# Reshaping a minibinder for a bacterial DUF6883 protein

We start with a 69-residue minibinder, two helices joined by a loop. It lays the loop and its second helix against our target, a bacterial DUF6883 domain-containing protein.

Target: MLIPYSENAVVDIRKLRDYCLNLEHNDGKHKARLFLSILGMSADDAEALRQILLEVVKSQEAQLGRLDDFGQRYTLDFTMEWQDKKATLRSGWIIEACSNIPKLTTCYPLS

Starting design: FSEAERMLRRIEELKRQLEEAKRRREAAGGKGVKSELTGMTPHEQREDELQAMIALAQLEFRRFMKANQ

This is the structural model for those sequences.
Amino acid sequence: MLIPYSENAVVDIRKLRDYCLNLEHNDGKHKARLFLSILGMSADDAEALRQILLEVVKSQEAQLGRLDDFGQRYTLDFTMEWQDKKATLRSGWIIEACSNIPKLTTCYPLS
Amino acid sequence: FSEAERMLRRIEELKRQLEEAKRRREAAGGKGVKSELTGMTPHEQREDELQAMIALAQLEFRRFMKANQ
Repeated sequence: MLIPYSENAVVDIRKLRDYCLNLEHNDGKHKARLFLSILGMSADDAEALRQILLEVVKSQEAQLGRLDDFGQRYTLDFTMEWQDKKATLRSGWIIEACSNIPKLTTCYPLS
Repeated sequence: FSEAERMLRRIEELKRQLEEAKRRREAAGGKGVKSELTGMTPHEQREDELQAMIALAQLEFRRFMKANQ
């Protein structure tokens, strides 16, 4: 299933640059190591990754995740190429309660 | 014990920690203050981090095995 309201999706650049791609972030550094090791992608590539995620969320099927008082979650796994390298990435999304805006929560390569 | 065995034990330990983290999140009822940066509660963030750590450990193991085939 596509994530509902996928045309409204938001990817905060700071979530990529300062967390998922940040080798110095206490909780994000393992994701950053995956991005670097599998794709050669670093924090300097955050805007490119943001554009890829915005395209992917509109076109790729996602899996329904947990629903709670904060909202409905989705997991979207997709394949991408970067600098002649290929990876399957996991992205996490939430539509918050009373919202029509899917927001990226997390992203990292699986393989 | 071999390097491959150490890597597998590390992966196993991380998976055990992930299951423990899931139980703690369920016990907390999924409530908490969401981070402004990530949009996740501390429990969600721990699970998400452990999933990334497992993925990284599995990658390192696969590369080690390939290099030593």

The binder's loop rests on the target's Arg14, Tyr19 and Phe70. Along the second helix, Glu44 and Asp48 pair with positive charges, while Ala52, Ala55, Leu56 and Leu59 line a target helix. Every structure and outcome here comes from computer prediction, not laboratory measurement.

Each candidate makes swaps in the best binder so far, the incumbent, and is judged against it.

## Phenylalanine in place of Leu37, lysine in place of Glu49, glutamate in place of Leu56

This combination is predicted to be neutral. In the loop, Phe37 keeps leucine's contacts and adds the target's Lys15. On the second helix, Lys49 turns repulsion from the target's Asp27 into a salt bridge, and Glu56 pairs with its Arg33. The contacts don't explain why nothing improves, and we keep the starting design.

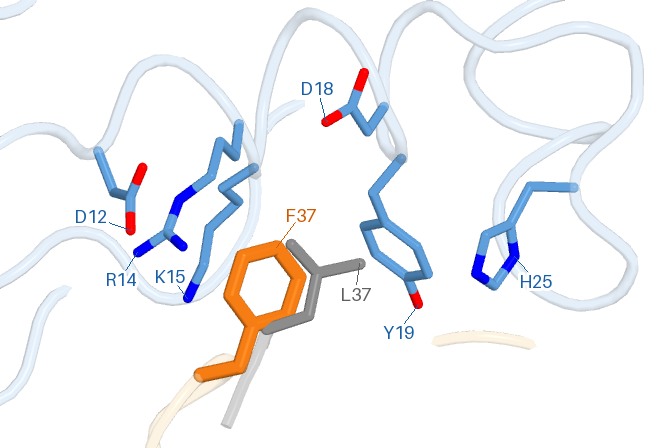
Phenylalanine (new side chain, orange) in place of Leu37 (old, gray), near target residues Arg14, Lys15 and Tyr19 (blue). In every panel, a dashed line is a polar contact in that particular model; only those that persist from model to model count as bonds in the text.

## Arginine in place of Thr38, glycine in place of Glu44

The pair is predicted to be strongly deleterious. Arg38 adds hydrogen bonds from the loop to the target's Lys15 and Tyr19, but Gly44 gives up salt bridges to its Arg66 and Arg73. That loss, along with glycine's flexibility in a helix, plausibly outweighs the gain.

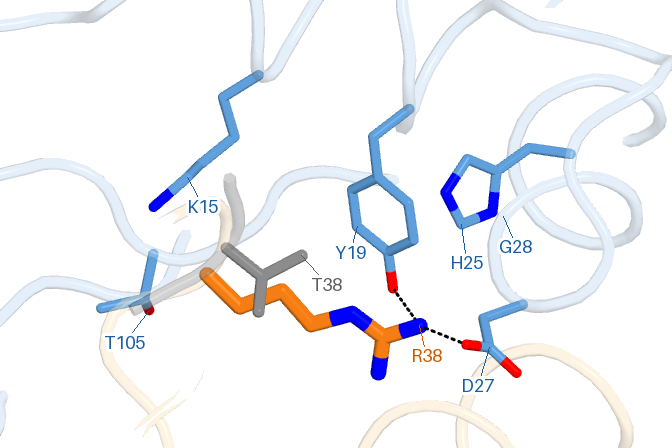
Arginine in place of Thr38, near the target's Lys15 and Tyr19.

## Valine in place of Gln51, tyrosine in place of Ala52, asparagine in place of Arg63

We get a sharply deleterious prediction, with no reliable placement of the binder. In the incumbent, Gln51 and Arg63 hydrogen-bond to the target's Tyr108 and Ser37 respectively, and Ala52 nestles against its Lys31 and Tyr108. Tyrosine may be too big for that space.

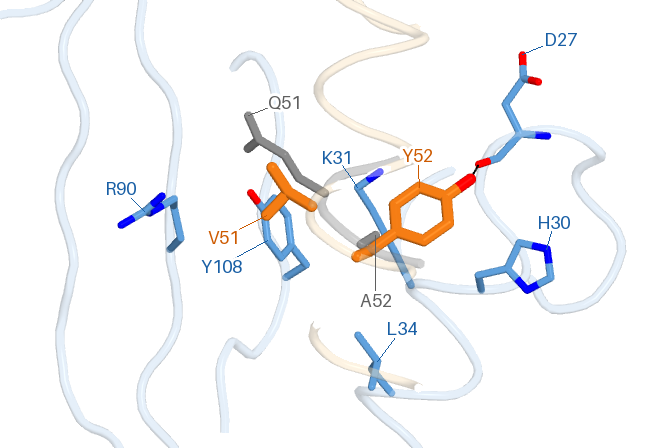
Tyrosine in place of Ala52 and valine in place of Gln51, near the target's Lys31 and Tyr108.

## Methionine in place of Leu56

This lone swap is predicted to be strongly deleterious. Leucine lies against the target's His30, Arg33 and Leu34, whereas methionine keeps only Leu34. Both side chains are hydrophobic, so leucine's branched shape seems to be what suits this patch.

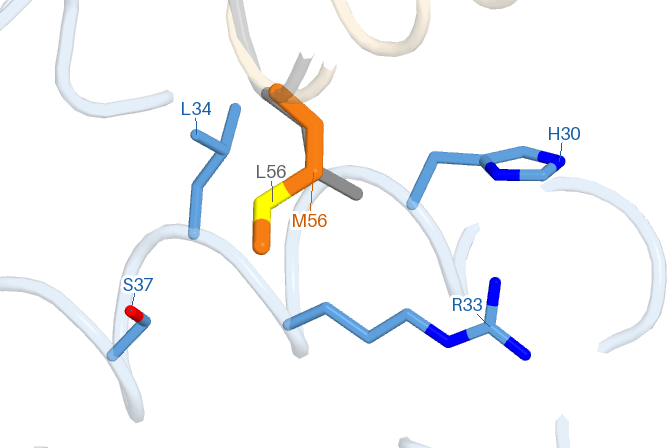
Methionine in place of Leu56, beside the target's His30, Arg33 and Leu34.

## Phenylalanine in place of Leu37, histidine in place of Gln45, threonine in place of Ala52

Here the prediction is deleterious. Phe37 again reaches the target's Lys15, but His45 loses glutamine's hydrogen bond to the target's Asp27. Thr52 keeps alanine's neighbors, though its branching suits a helix less well. Either helix swap could be responsible.

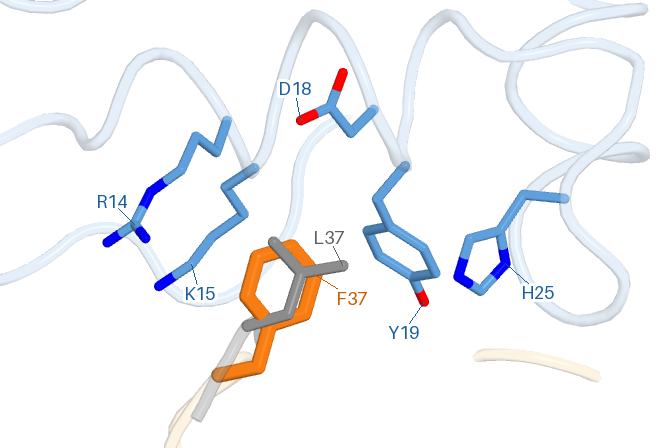
Phenylalanine in place of Leu37, with the target's Arg14, Lys15 and Tyr19.

## Valine in place of Ala52, tryptophan in place of Arg63

Together these are predicted to be severely deleterious, and the binder's position becomes uncertain. Valine may crowd the target's Lys31 and Tyr108, while tryptophan is unlikely to reproduce arginine's hydrogen bonding to the target's Ser37. We can't separate the two.

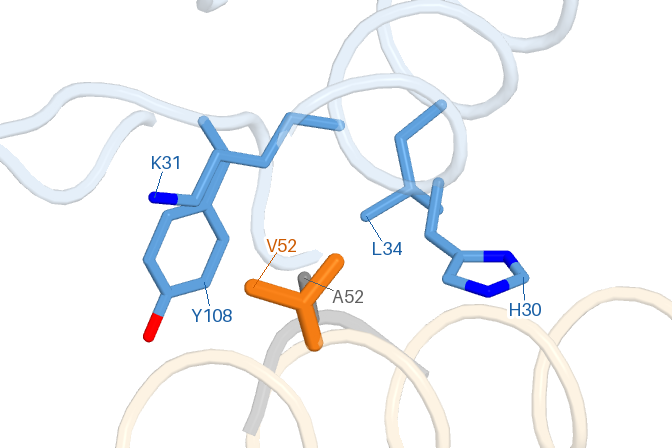
Valine in place of Ala52, near the target's Lys31 and Tyr108.

## Aspartate in place of Gly39, glycine in place of Ala52

This candidate is predicted to be beneficial. Where Gly39 only brushes the target's Lys15, Asp39 forms salt bridges from the loop to both that lysine and Lys103. Gly52 makes little contact itself, but Ala55 now reaches the target's Tyr108 and Leu59 its Leu34, although Gln51 loses its hydrogen bond. The gain could come from the charge, a resettled helix or both. We carry both swaps forward.

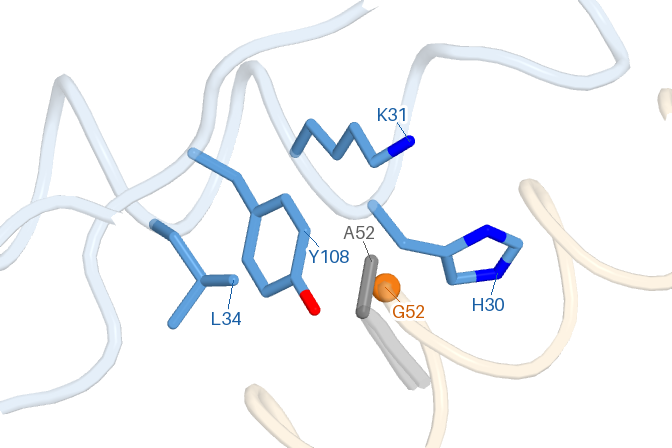
Glycine in place of Ala52, near the target's His30, Lys31 and Leu34.

## Lysine in place of Arg25, glutamate in place of Asp39, glutamine in place of Asp48

The predicted effect is strongly deleterious, leaving no dependable pose to inspect. Lys25, on the first helix, and Glu39 both preserve charge. Gln48 removes the charge that pairs with the target's Lys31, making it the likeliest suspect.

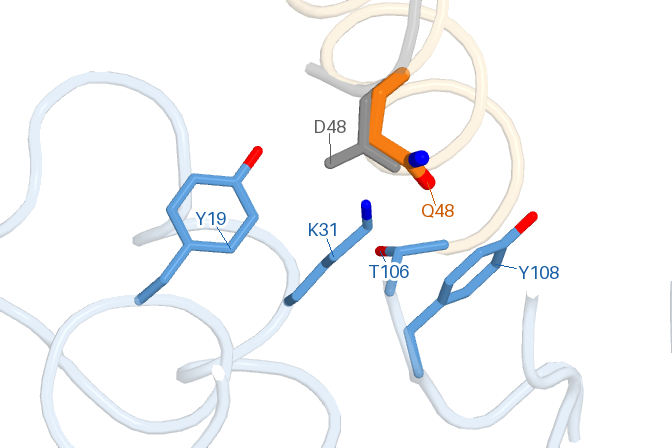
Glutamine in place of Asp48, laid onto the incumbent's pose near the target's Tyr19, Lys31 and Thr106.

## Phenylalanine in place of Glu44, glycine in place of Leu56, histidine in place of Arg63

These are predicted to be highly deleterious, and the binder sits differently. Phe44 has no lasting contact to replace glutamate's salt bridges, Gly56 loses leucine's packing, and His63 meets the target's Arg14 instead of its Ser37. Removing anchors all along the helix probably lets it shift.

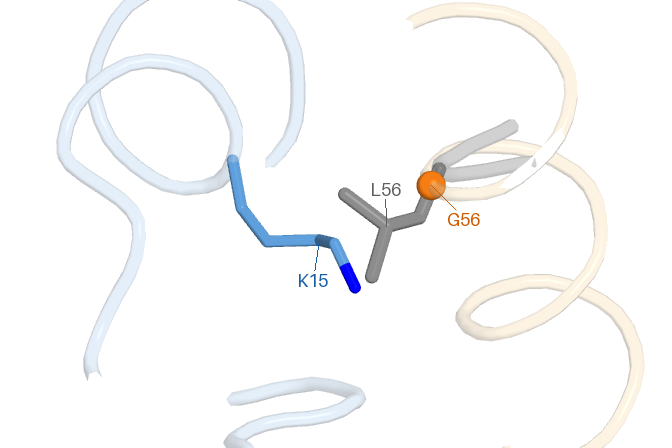
Glycine in place of Leu56 near the target's Lys15, with the old binder laid onto the new pose.

## Lysine in place of Asp39, glutamine in place of Asp48, proline in place of Leu56

A severely deleterious prediction follows, without a trustworthy pose. Judging from the incumbent, Lys39 would face the target's Lys15 and Lys103, Gln48 would forfeit a salt bridge, and Pro56 would sacrifice leucine's packing and might bend the helix.

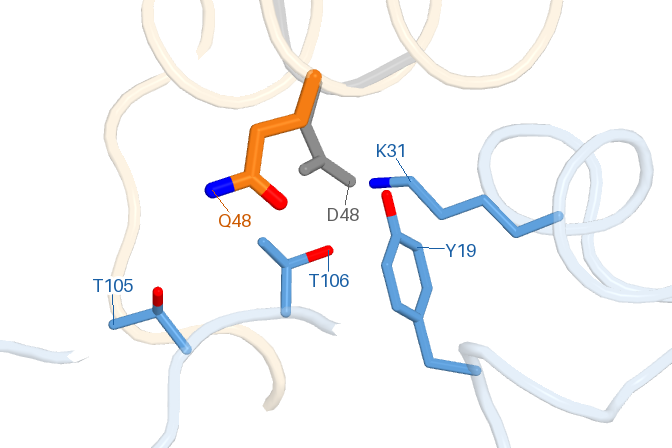
Glutamine in place of Asp48, overlaid on the incumbent's pose beside the target's Tyr19 and Lys31.

## Leucine in place of Asp39, glutamine in place of Met53, methionine in place of Arg62

The trio is predicted to be neutral, so the incumbent stays. Leu39 trades salt bridges for packing against the target's Ile94, Lys103 and Thr105, which may compensate. Gln53 still rests on the target's His30, while Met62, late in the second helix, drops a hydrogen bond to the backbone of the target's Leu110.

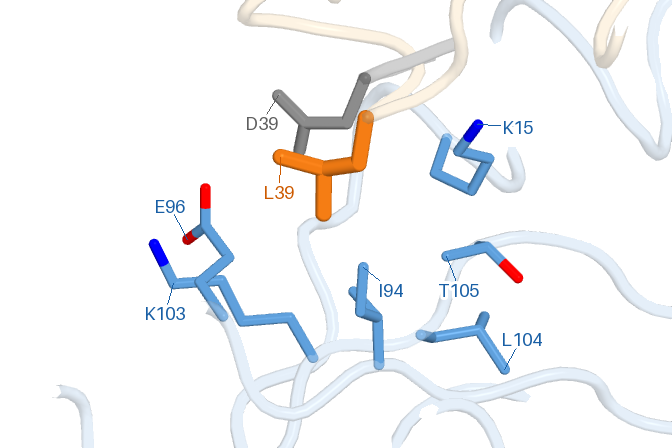
Leucine in place of Asp39, near the target's Ile94, Lys103 and Thr105.

## Lysine in place of Glu49

On its own, this swap is predicted to be beneficial. Glutamate holds a negative charge beside the target's Asp27; lysine keeps the packing and forms a salt bridge. Turning repulsion into attraction likely explains the gain, which companion swaps may have masked in our first candidate. Lys49 joins the incumbent.

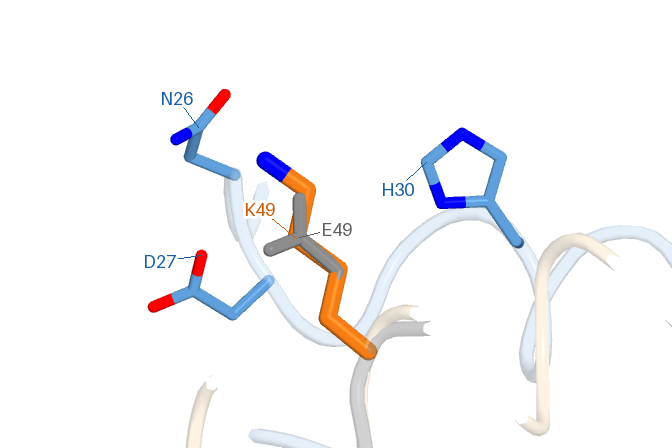
Lysine in place of Glu49, beside the target's Asn26, Asp27 and His30.

## Serine in place of Glu13, glutamate in place of Asp39, proline in place of Ala55

The prediction is beneficial, and all three go forward. Position 13, on the first helix, has no stable target contact before or after. Glu39 keeps the salt bridges to the target's Lys15 and Lys103, and Pro55, like alanine, lies against its Leu34 and Tyr108. Elsewhere, Lys49 picks up the target's His30, while the binder's Lys34 loses a salt bridge. These contacts offer no clear explanation, especially as proline usually strains a helix.

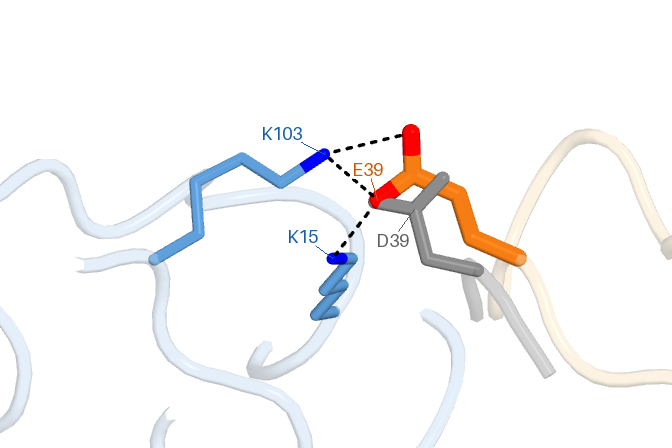
Glutamate in place of Asp39, with the target's Lys15 and Lys103.

## Asparagine in place of Asp48

This swap is predicted to be strongly deleterious, and the binder can no longer be placed reliably. Aspartate hydrogen-bonds to the target's Tyr19 and Thr106 and pairs with its Lys31. Asparagine is nearly the same size but uncharged, so the charge appears crucial, consistent with both Gln48 candidates.

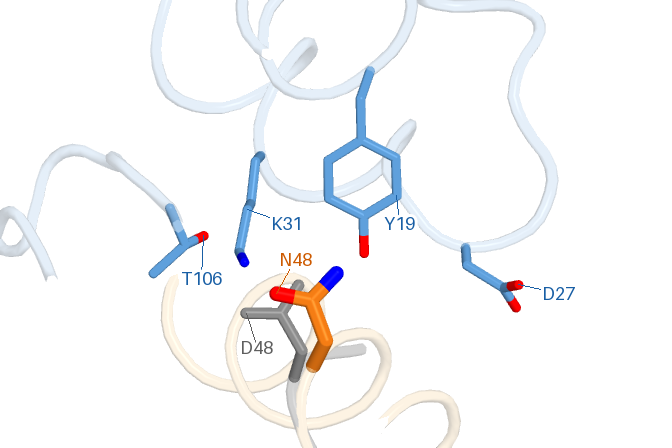
Asparagine in place of Asp48, laid onto the incumbent's pose near the target's Tyr19, Lys31 and Thr106.

## Glutamate in place of Leu37, alanine in place of Gln45, asparagine in place of Met53

This set is predicted to be highly deleterious. Glu37 exchanges packing against the target's Arg14 and Asp18 for a hydrogen bond to its His25. Ala45 loses glutamine's hold on the target's Tyr19 and Asp27, while Asn53 stays against its His30. The losses at 37 and 45 seem the likelier causes.

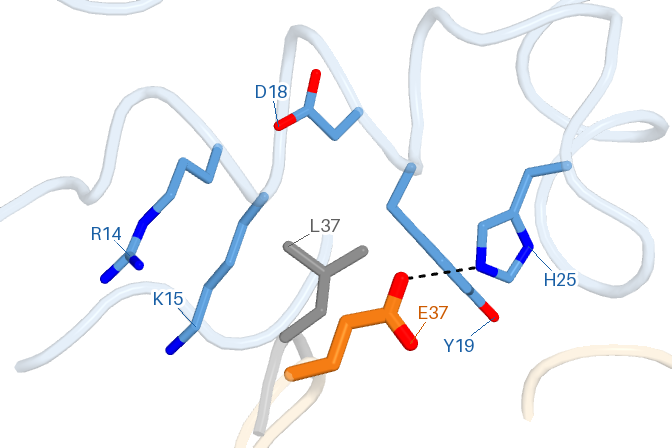
Glutamate in place of Leu37, near the target's Arg14, Asp18 and His25.

## Tyrosine in place of Leu37, tryptophan in place of Leu59, tyrosine in place of Arg62

For these aromatics, the prediction is sharply deleterious. Tyr37 and Trp59 retain the leucines' packing, and Trp59 adds a hydrogen bond to the target's Ser37, while Tyr62 loses an already faint contact. However, Glu39 parts from the target's Lys15 and Lys103, suggesting that the added bulk disturbs the loop's fit.

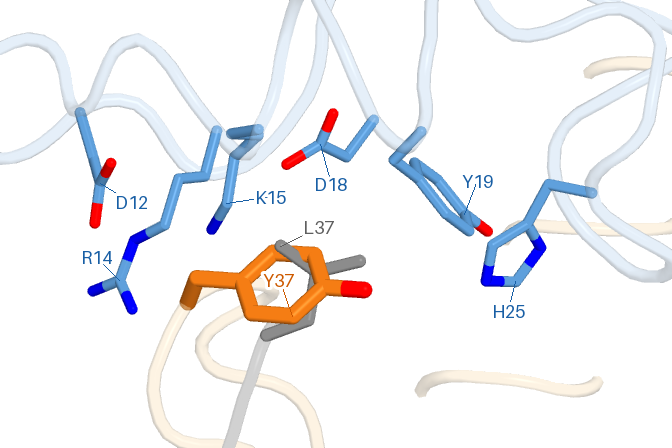
Tyrosine in place of Leu37, near the target's Arg14 and Asp18.

## What this target wants from a binder

Our best design carries Ser13, Glu39, Lys49, Gly52 and Pro55. It is predicted to be far better than the start, with a confidently modelled interface.

Final design: FSEAERMLRRIESLKRQLEEAKRRREAAGGKGVKSELTEMTPHEQREDKLQGMIPLAQLEFRRFMKANQ

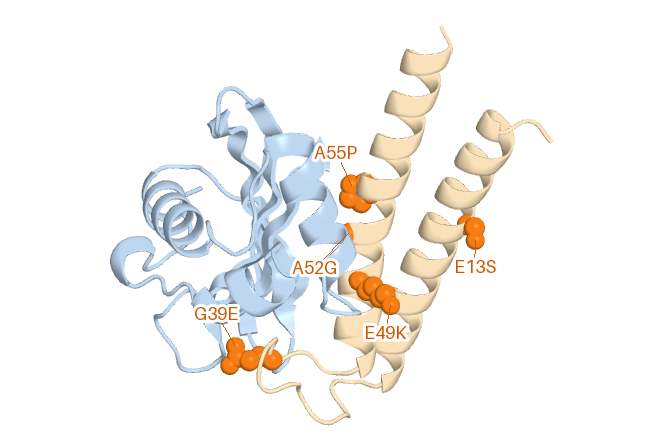
The final complex, target pale blue and binder pale orange, with side chains that differ from the start as orange spheres.

The predictions favor matched charges. The clearest cases are aspartate at binder position 48, facing the target's Lys31, and lysine at 49, facing its Asp27. Combined swaps also support glutamate at 44 and an acid at 39, although leucine appears tolerable at 39.

They also favor a close fit, with leucine at 56 and, less certainly, a very small residue at 52. Leucines at 37 and 59 supply packing, and Gln45 and Arg63 supply hydrogen bonds, though none of these is tested alone.

They argue against neutralizing Asp48 or putting methionine at 56 and, more tentatively, against stripping the charge from 44, enlarging 52 or adding several bulky aromatics at once.